Biochemist: The target is shikimate kinase from Acidimicrobiales: MSLDASVVLVGLSGTGKSTVAEWVASRAGLPARDLDSLVEDDAGASVARLFADRGEAGFRRLELEALRRVLAGPPAVIATGGGVVTTPGARDLLSGRTVLWLRARTDTLVERLAGDGVTRPLLWSTSAGSDASAGSDLAERLEAMVTERTPLYAEVATDVVDVDGLTVDQVGDRVLELVAADASAGGRR

The starting binder is this nanobody: EVQLVESGGGLVQAGGSLRLSCAASGFKISNSEAYWYRQAPGKEREWVAAIMLGGIFPYADSVKGRFTISRDNSKNTVYLQMNSLKPEDTAVYYCNVIIRASPDIVKMYWGQGTQVTVSS

Backbone model:
Amino acid sequence: MSLDASVVLVGLSGTGKSTVAEWVASRAGLPARDLDSLVEDDAGASVARLFADRGEAGFRRLELEALRRVLAGPPAVIATGGGVVTTPGARDLLSGRTVLWLRARTDTLVERLAGDGVTRPLLWSTSAGSDASAGSDLAERLEAMVTERTPLYAEVATDVVDVDGLTVDQVGDRVLELVAADASAGGRR
Amino acid sequence: EVQLVESGGGLVQAGGSLRLSCAASGFKISNSEAYWYRQAPGKEREWVAAIMLGGIFPYADSVKGRFTISRDNSKNTVYLQMNSLKPEDTAVYYCNVIIRASPDIVKMYWGQGTQVTVSS
């Protein structure tokens, strides 16, 4: 595949954006970039620490700057954080780019996120004693995020891939097909 | 060939009403998720309304109670009824549709937009 522009993956945590980005990048001959990792490298702190120290607004400013920088650089396959679309400036930067929305049902997301050991500030309660209801609490928070973010993902996306029941390879093949079709049609929609 | 064509825009006085249409060809609207967005000159695009396969999605706060989205399967068209219009509703309005083309593949389509101008 001959690509001269970046491919951006958006969607909620648990849709496999980073893994799919790596898979796609290897087939497209491009580097893979993870936006959260870029923010962490720039700041010298984890996303969880940045939320604690600077709040969500502070994190979103750092995230926007990292997005601007990576999009101004050489072509890459970029996995974004699930909340990047909530920032209006980020949606502006994505305008005119190839953006694939990886989308999943809430039950798929709960299954993938429960027990992966990753702390996600907007999804995890600090309440002790929530072990018995952790799955349903996560499901409720995810449904709230879906309500908030679905129109924002749809706004920026060039196309969408439903990932439910698919392997990384299958999702990556769909992404490559959509990217190839977009390039043949003369670029963005 | 799939097409989406918005219509129904125009000039209207504040307090007035308009009904926007998003007419689809090449697929059945009954199997789609549909979204309305708007973009005012010099402003960022913003979402206003959506209708999913399971029903109407919550409206954006700026239009709640004034705008109503609906789907007419017999005319293969999505509508946005806009009441109590305000000058800040002035924008180009865009329709976006997502449809499942096969069990494993979804497709996303945008219309060209229709201008709404609300004078004070």
């Amino acid at each position: 595949m001959s690509l001269d522009a970046s491919v951006v993956l958006v969607g909620l945590s648990g849709t496999g954006k980073s893994t799919v980005a790596e898979w796609v990048a290897s087939r497209a001959g491009l580097p893979a970039r993870d936006l959260d990792s870029l923010v962490e490298d720039d700041a010298g702190a984890s996303v969880a620490r940045l939320f604690a120290d600077r709040g969500e607004a502070g994190f979103r400013r750092l995230e926007l700057e990292a997005l601007r920088r990576v999009l101004a650089g050489p072509p890459a396959v970029i996995a974004t954080g699930g909340g990047v679309v909530t920032t209006p400036g980020a949606r502006d930067l994505l305008s005119g780019r190839t953006v694939l929305w990886l989308r999943a049902r809430t039950d798929t997301l709960v299954e993938r996120l429960a027990g992966d050991g990753v702390t996600r500030p907007l999804l995890w309660s600090t309440s002790a004693g929530s072990d018995a209801s952790a799955g349903s609490d996560l499901a409720e928070r995810l449904e709230a995020m879906v309500t908030e973010r679905t129109p924002l993902y749809a706004e920026v996306a060039t196309d969408v891939v439903d990932v439910d029941g698919l392997t990384v390879d299958q999702v990556g093949d769909r992404v490559l097909e959509l990217v190839a079709a977009d390039a043949s049609a003369g670029g963005r929609r | 060939e799939v097409q989406l064509v918005e219509s129904g825009g125009g000039l209207v006085q504040a307090g007035g009403s308009l009904r926007l249409s998003c007419a689809a060809s090449g697929f059945k609207i009954s199997n789609s998720e549909a979204y309305w967005y708007r973009q005012a000159p010099g402003k960022e695009r913003e979402w206003v309304a959506a209708i999913m396969l399971g029903g109407i999605f919550p409206y954006a706060d700026s239009v709640k109670g004034r705008f109503t989205i609906s789907r007419d399967n017999s005319k293969n068209t999505v509508y946005l009824q806009m009441n109590s219009l305000k000058p800040e509703d002035t924008a180009v309005y865009y329709c976006n549709v997502i449809i499942r083309a096969s069990p494993d593949i979804v497709k996303m389509y945008w219309g060209q937009g229709t201008q709404v101008t609300v004078s004070s």

Structural biologist: Every structure and binding outcome here is predicted, and none is measured.

Biochemist: Numbering each chain sequentially, the first trial changes binder Glu33 to Asp and Ile105 to Val. Glu33 in CDR1 forms a salt bridge with target Arg103, and Ile105 in CDR3 rests against target Arg174. Does the variant bind more tightly?

Structural biologist: No, predicted binding is weaker, so the starting design stays. Asp33 keeps the salt bridge, but Val105 has no consistent contact. Shorter reach may be the cost, though either mutation could be responsible.

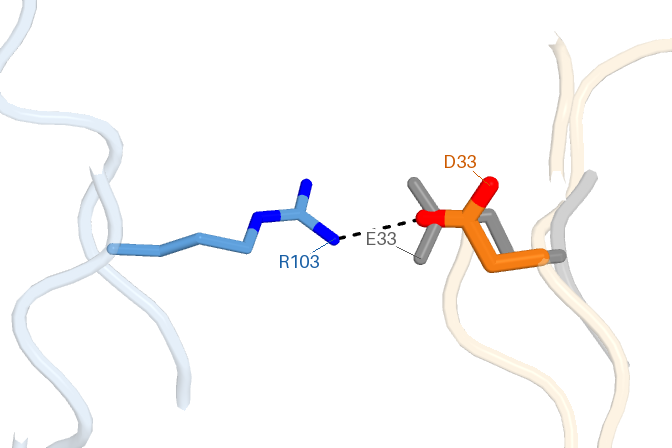
Binder Glu33 to Asp is shown beside target Arg103, with the old side chain gray, the new one orange and the target blue. Here and below, any dashes link polar atoms that lie close in one sampled model; the discussion ignores those that don't recur across predictions.

Biochemist: Next come Glu33 to Leu and Tyr35 to Thr. Glu33 pairs with target Arg103, while Tyr35, also in CDR1, covers target Thr150, Pro151 and Ala154. Would the complex be more or less stable?

Structural biologist: Much less stable, by prediction, with no reliable placement of the binder. Losing both a charge pair and an aromatic cover for the helix probably removes too much.

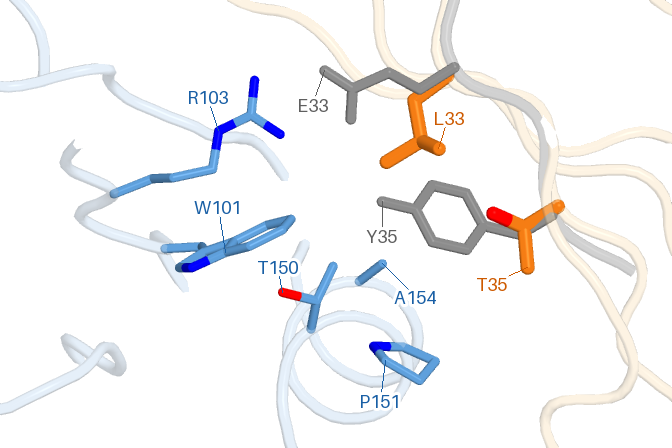
Tyr35 to Thr and Glu33 to Leu are overlaid on the earlier pose near target Arg103, Thr150, Pro151 and Ala154.

Biochemist: Met108 in CDR3 touches target Trp101, Ala154 and Ala157. Which way does Met108 to Tyr shift affinity?

Structural biologist: Downward; predicted affinity drops. The tyrosine reaches target Thr158, Asp159 and Val160 but leaves Trp101. Binder Ile98 also loses target Trp101, and Ile105 loses target Arg174, suggesting that the bulky ring displaces the loop.

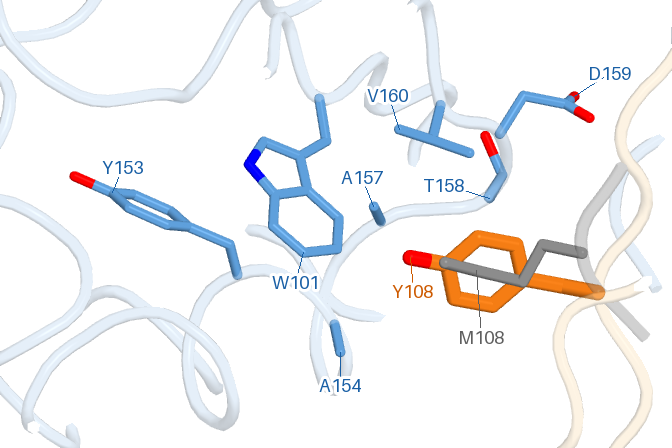
Met108 to Tyr is shown with target Trp101, Ala154 and Ala157 through Val160.

Biochemist: Take Ile105 to Met with Met108 to Ala, replacing the side chains against target Arg174 and the Trp101 patch, respectively. Is this a weaker or stronger partner?

Structural biologist: Much stronger in the prediction, and it becomes the best design so far. Met105 lies against target Glu177 and Leu178, Ala108 makes a backbone hydrogen bond with target Thr158, and binder Ile98 gains target Ala154 and Val160. A small residue at 108 may let CDR3 settle along the target strand, although the two mutations are not separated.

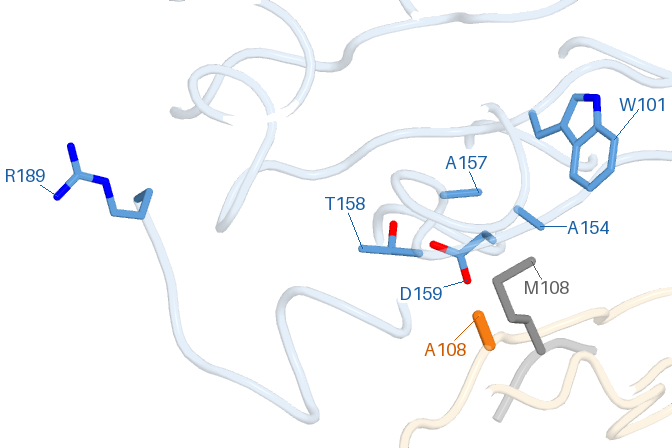
Met108 to Ala is shown with target Trp101, Ala154, Ala157 and Thr158.

Biochemist: On that new design, Glu33 to Met and Met105 to Val replace the partners of target Arg103 and of target Glu177 and Leu178. Is binding tighter?

Structural biologist: No, it is predicted to be far weaker, and the binding arrangement is uncertain. Methionine cannot form the salt bridge, a plausible cause, but Val105 may contribute.

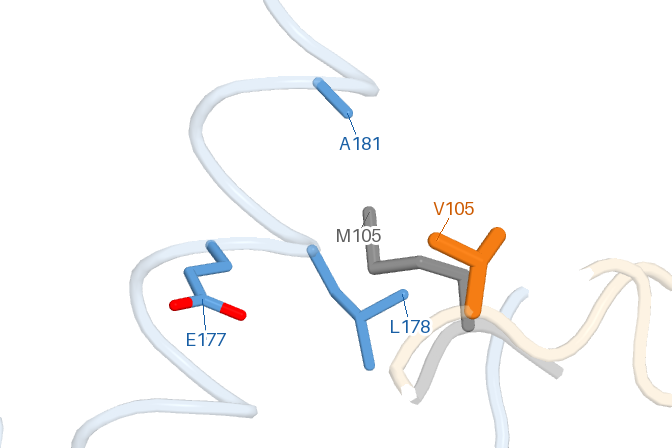
Met105 to Val is overlaid on the earlier pose near target Glu177, Leu178 and Ala181.

Biochemist: Ile98 in CDR3 sits against target Trp101, Ala154 and Val160. Would Ile98 to Val make the complex more or less stable?

Structural biologist: Far less stable, as modelled. Valine retains only target Val160. The lost packing may matter, though contacts alone hardly explain so large a penalty for one carbon.

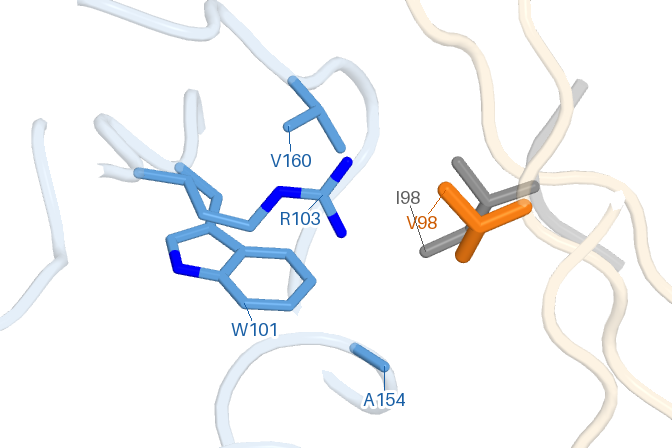
Ile98 to Val is shown with target Trp101, Ala154 and Val160.

Biochemist: Now consider Phe57 to Thr and Val106 to Asp. Phe57 in CDR2 lies across target Thr147, Thr150 and Pro151. Val106 in CDR3 touches target Val160, and their backbones share a hydrogen bond. Where does affinity go?

Structural biologist: Sharply downward, by prediction, with no dependable model of the complex. A carboxylate against hydrophobic Val160 is probably costly, but its effect cannot be separated from the loss of the ring.

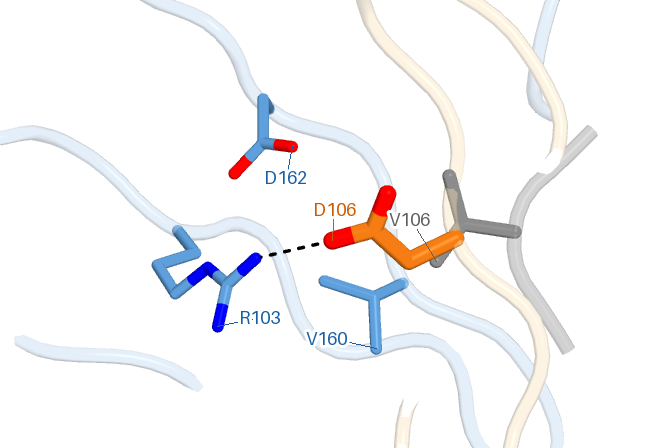
Val106 to Asp is shown with target Arg103, Val160 and Asp162.

Biochemist: What about Phe57 to Leu with Asp104 to Glu? Phe57 covers that same helix, and Asp104 in CDR3 forms a salt bridge with target Arg174 near target Glu177. Weaker or stronger?

Structural biologist: A far weaker partner, the prediction suggests. Both mutations preserve the general chemistry, and without a trustworthy structure the contacts offer no explanation.

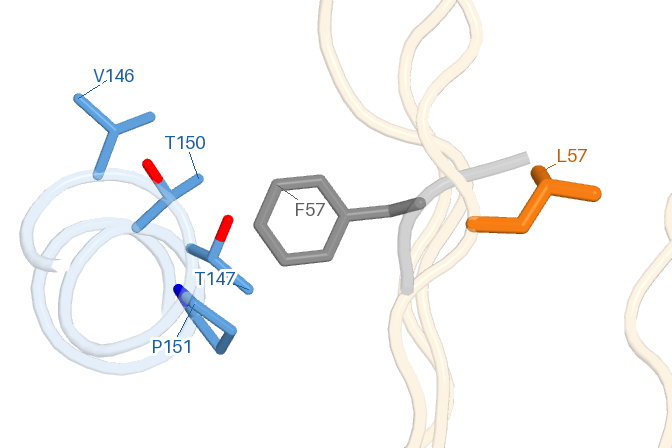
Phe57 to Leu is shown with target Thr147, Thr150 and Pro151.

Biochemist: Does Ile98 to Thr, at the contact with target Trp101, Ala154 and Val160, tighten binding?

Structural biologist: No, predicted binding is essentially unchanged, so Ile98 stays. Thr98 makes no lasting contact, but binder Asp104 gains a backbone hydrogen bond with target Asp162 and touches target Leu166. Those gains may offset the lost packing, which could explain why threonine fares better than valine.

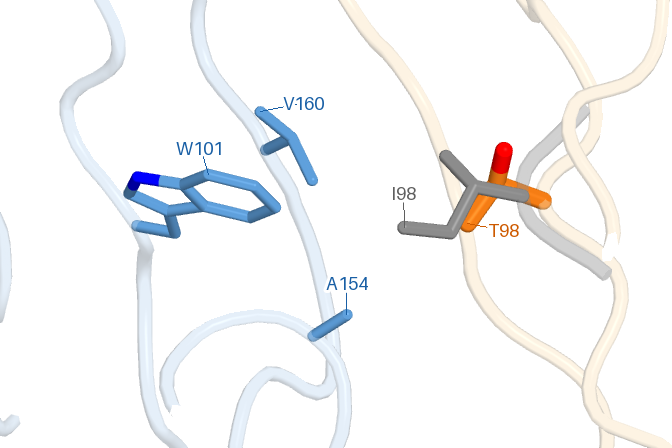
Ile98 to Thr is shown with target Trp101, Ala154 and Val160.

Biochemist: Suppose Glu33 to Tyr and Phe57 to Thr go in together, altering the contacts with target Arg103 and the helix around Thr150. More or less stable?

Structural biologist: The complex is expected to be much less stable, and no convincing arrangement emerges. Each variant so far without an acid at 33 fares badly, which points to the salt bridge, though each carries another mutation.

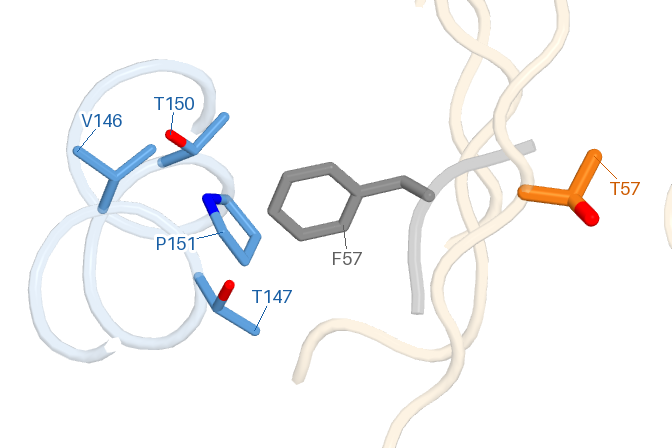
Phe57 to Thr is overlaid on the earlier pose near target Thr147, Thr150 and Pro151.

Biochemist: Glu33 to Asp and Asp104 to Ala change the acids paired with target Arg103 and Arg174, respectively. Which way does affinity move?

Structural biologist: Computed affinity falls. Asp33 still pairs with Arg103, while Ala104 only grazes target Arg174, Glu177 and Leu178. The missing salt bridge could be responsible, as could the shorter acid at 33.

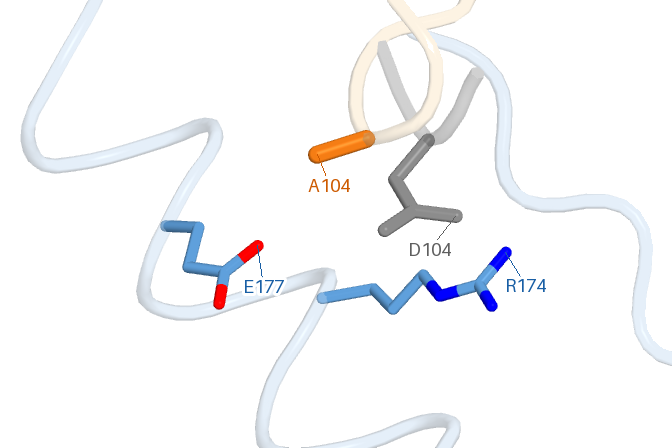
Asp104 to Ala is shown with target Arg174 and Glu177.

Biochemist: Another trial combines Phe57 to Leu, on the target helix, with Lys107 to Glu. Lys107 in CDR3 forms salt bridges with target Asp159 and Asp182 and touches Leu178. Is the variant a weaker or stronger partner?

Structural biologist: Far weaker, as predicted, and its position on the target is unresolved. Glutamate would probably repel both aspartates, although Leu57 also appears in an earlier poor variant.

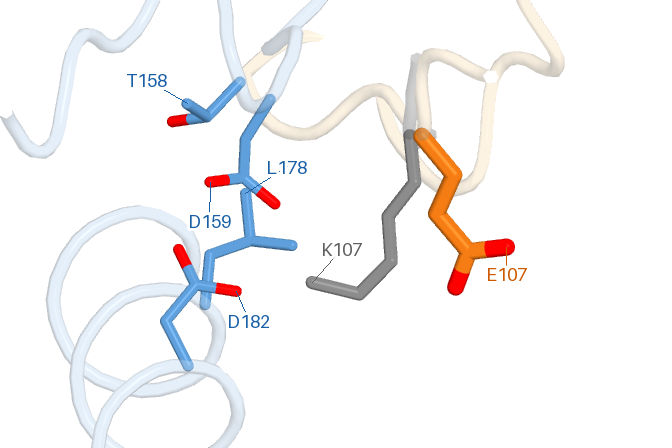
Lys107 to Glu is overlaid on the earlier pose near target Asp159, Leu178 and Asp182.

Biochemist: Tyr35 contacts target Pro151 and Ala154, and Met52 in CDR2 just brushes target Arg103 and Thr150. Do Tyr35 to Trp and Met52 to Asp give tighter binding?

Structural biologist: No, modelled binding is much weaker, with no reliable contacts to inspect. Tryptophan may crowd the helix, or aspartate may lose its surrounding water without finding a partner.

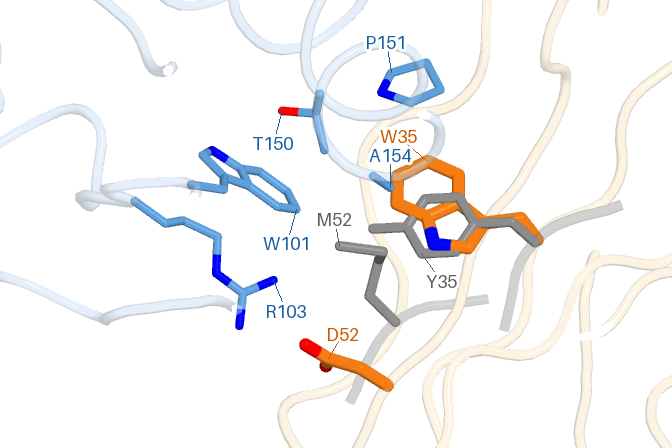
Tyr35 to Trp and Met52 to Asp are shown with target Arg103, Thr150, Pro151 and Ala154.

Biochemist: How would stability respond to Tyr35 to Asn, over target Pro151 and Ala154, together with Val106 to Ile, against target Val160?

Structural biologist: Predicted stability drops greatly, and the binder finds no clear orientation. Asparagine probably cannot replace the ring's broad contact, though Ile106 may also fit poorly.

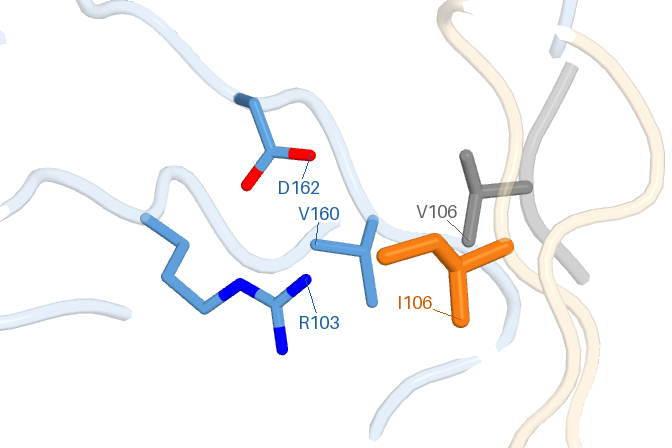
Val106 to Ile is shown with target Arg103, Val160 and Asp162.

Biochemist: Val106 meets target Val160 through both packing and a backbone hydrogen bond. Which way does Val106 to Leu alone shift affinity?

Structural biologist: Upward; predicted affinity rises, making this the best design so far. Leu106 keeps both interactions. Binder Met105 gains target Arg174, and Asp104 moves away from the like charge of target Glu177, though Lys107 loses target Asp182. Leucine may help by subtly reseating the loop.

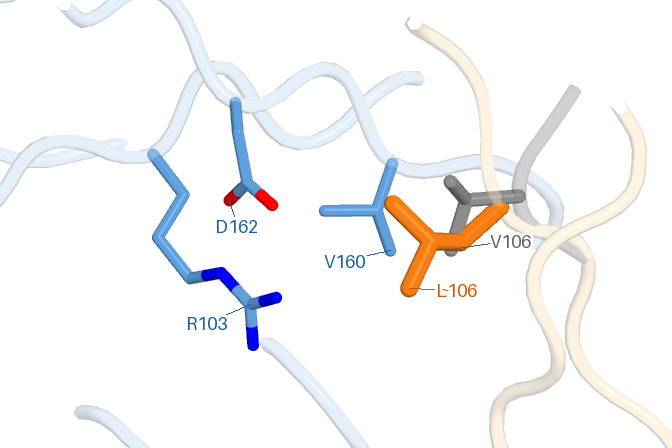
Val106 to Leu is shown with target Arg103, Val160 and Asp162.

Biochemist: With Leu106 carried forward, take Asp104 to Pro and Ala108 to Gly. Asp104 touches target Leu166 and pairs with Arg174, while Ala108 touches target Thr158 and bonds to its backbone. Weaker or stronger?

Structural biologist: Apparently neither, in the prediction, so the pair is not kept. Pro104 gives up the salt bridge but adds a backbone hydrogen bond with target Asp162, and the backbone of binder Pro103 bonds to target Arg174. Gly108 keeps its hydrogen bond without the packing. Gains and losses seem to cancel.

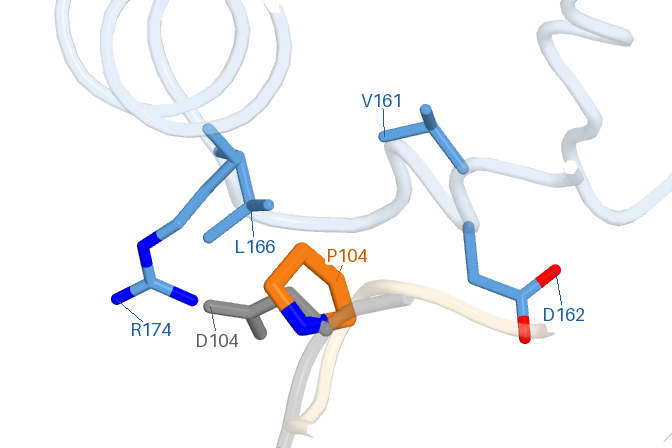
Asp104 to Pro is shown with target Asp162, Leu166 and Arg174.

Biochemist: Does Phe57 to Gln, replacing the ring on target Thr147, Thr150 and Pro151, tighten binding?

Structural biologist: No, computed binding is about the same, and Phe57 stays. Gln57 has no persistent contact, but binder Met52 takes up target Thr150 and Pro151, and binder Leu53 reaches target Arg103. Neighbours apparently can compensate, so losing the ring need not by itself explain the earlier declines.

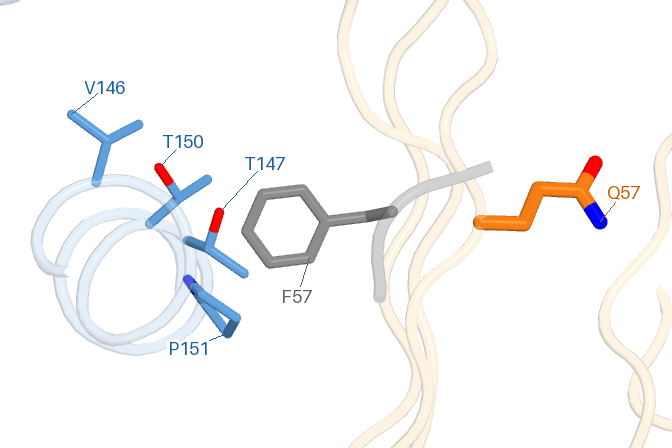
Phe57 to Gln is shown with target Thr147, Thr150 and Pro151.

Biochemist: Consider Ile98 to Leu and Met105 to Val. Ile98 touches target Trp101, Ala154 and Val160, and Met105 now meets target Asp159, Val161 and Arg174. Would the complex be more or less stable?

Structural biologist: More stable, by prediction, and both mutations are kept. Leu98 holds target Trp101 and Val160, Val105 rests on target Arg174 and Leu178, and binder Asn96 gains a hydrogen bond to the backbone of target Ala154. Val105 also occurs in two poorer variants, so its effect may depend on its surroundings, and neither mutation earns the credit alone.

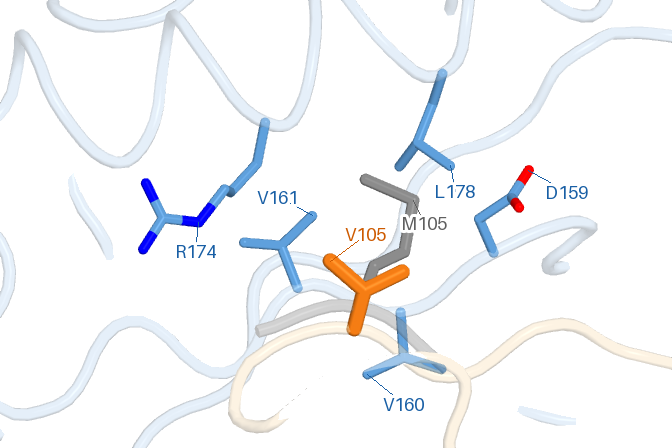
Met105 to Val is shown with target Asp159, Val161, Arg174 and Leu178.

Biochemist: Which design is best overall?

Structural biologist: The one carrying Ile98 to Leu, Ile105 to Val, Val106 to Leu and Met108 to Ala, all in CDR3. Its interface is confidently modelled, and it is predicted to bind far better than the start. Its sequence is: EVQLVESGGGLVQAGGSLRLSCAASGFKISNSEAYWYRQAPGKEREWVAAIMLGGIFPYADSVKGRFTISRDNSKNTVYLQMNSLKPEDTAVYYCNVLIRASPDVLKAYWGQGTQVTVSS

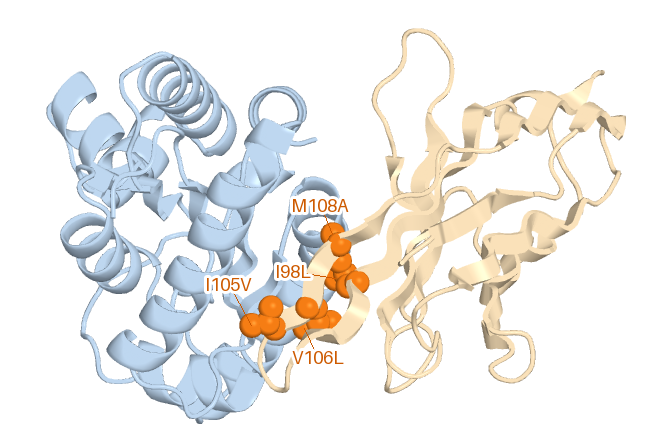
The whole complex is shown with the target pale blue, the binder pale orange and the side chains that differ from the start as orange spheres.

Biochemist: So what does this target want from a binder?

Structural biologist: The predictions favor a CDR3 lying along the target's strand, with binder residues 104, 106 and 108 making backbone hydrogen bonds to target Asp162, Val160 and Thr158. They favor leucine at 106 and a small residue at 108, with Leu98 and Val105 together supplying hydrophobic contact around target Trp101 and Leu178.

They also favor keeping binder Glu33 opposite target Arg103 and Lys107 opposite target Asp159, and Tyr35 on the helix at target Pro151, although that evidence comes from paired mutations. Binder Arg100 pairs with target Asp162, and framework Tyr37, Arg45, Trp47 and Trp110 gather around target Pro151 and Glu155, but no trial tests them. Binder Phe57 and Asp104 seem replaceable when other contacts compensate.

The predictions argue against tyrosine at 108 and valine at 98 and, less directly, against an uncharged residue at 33 or an acid at 106 or 107.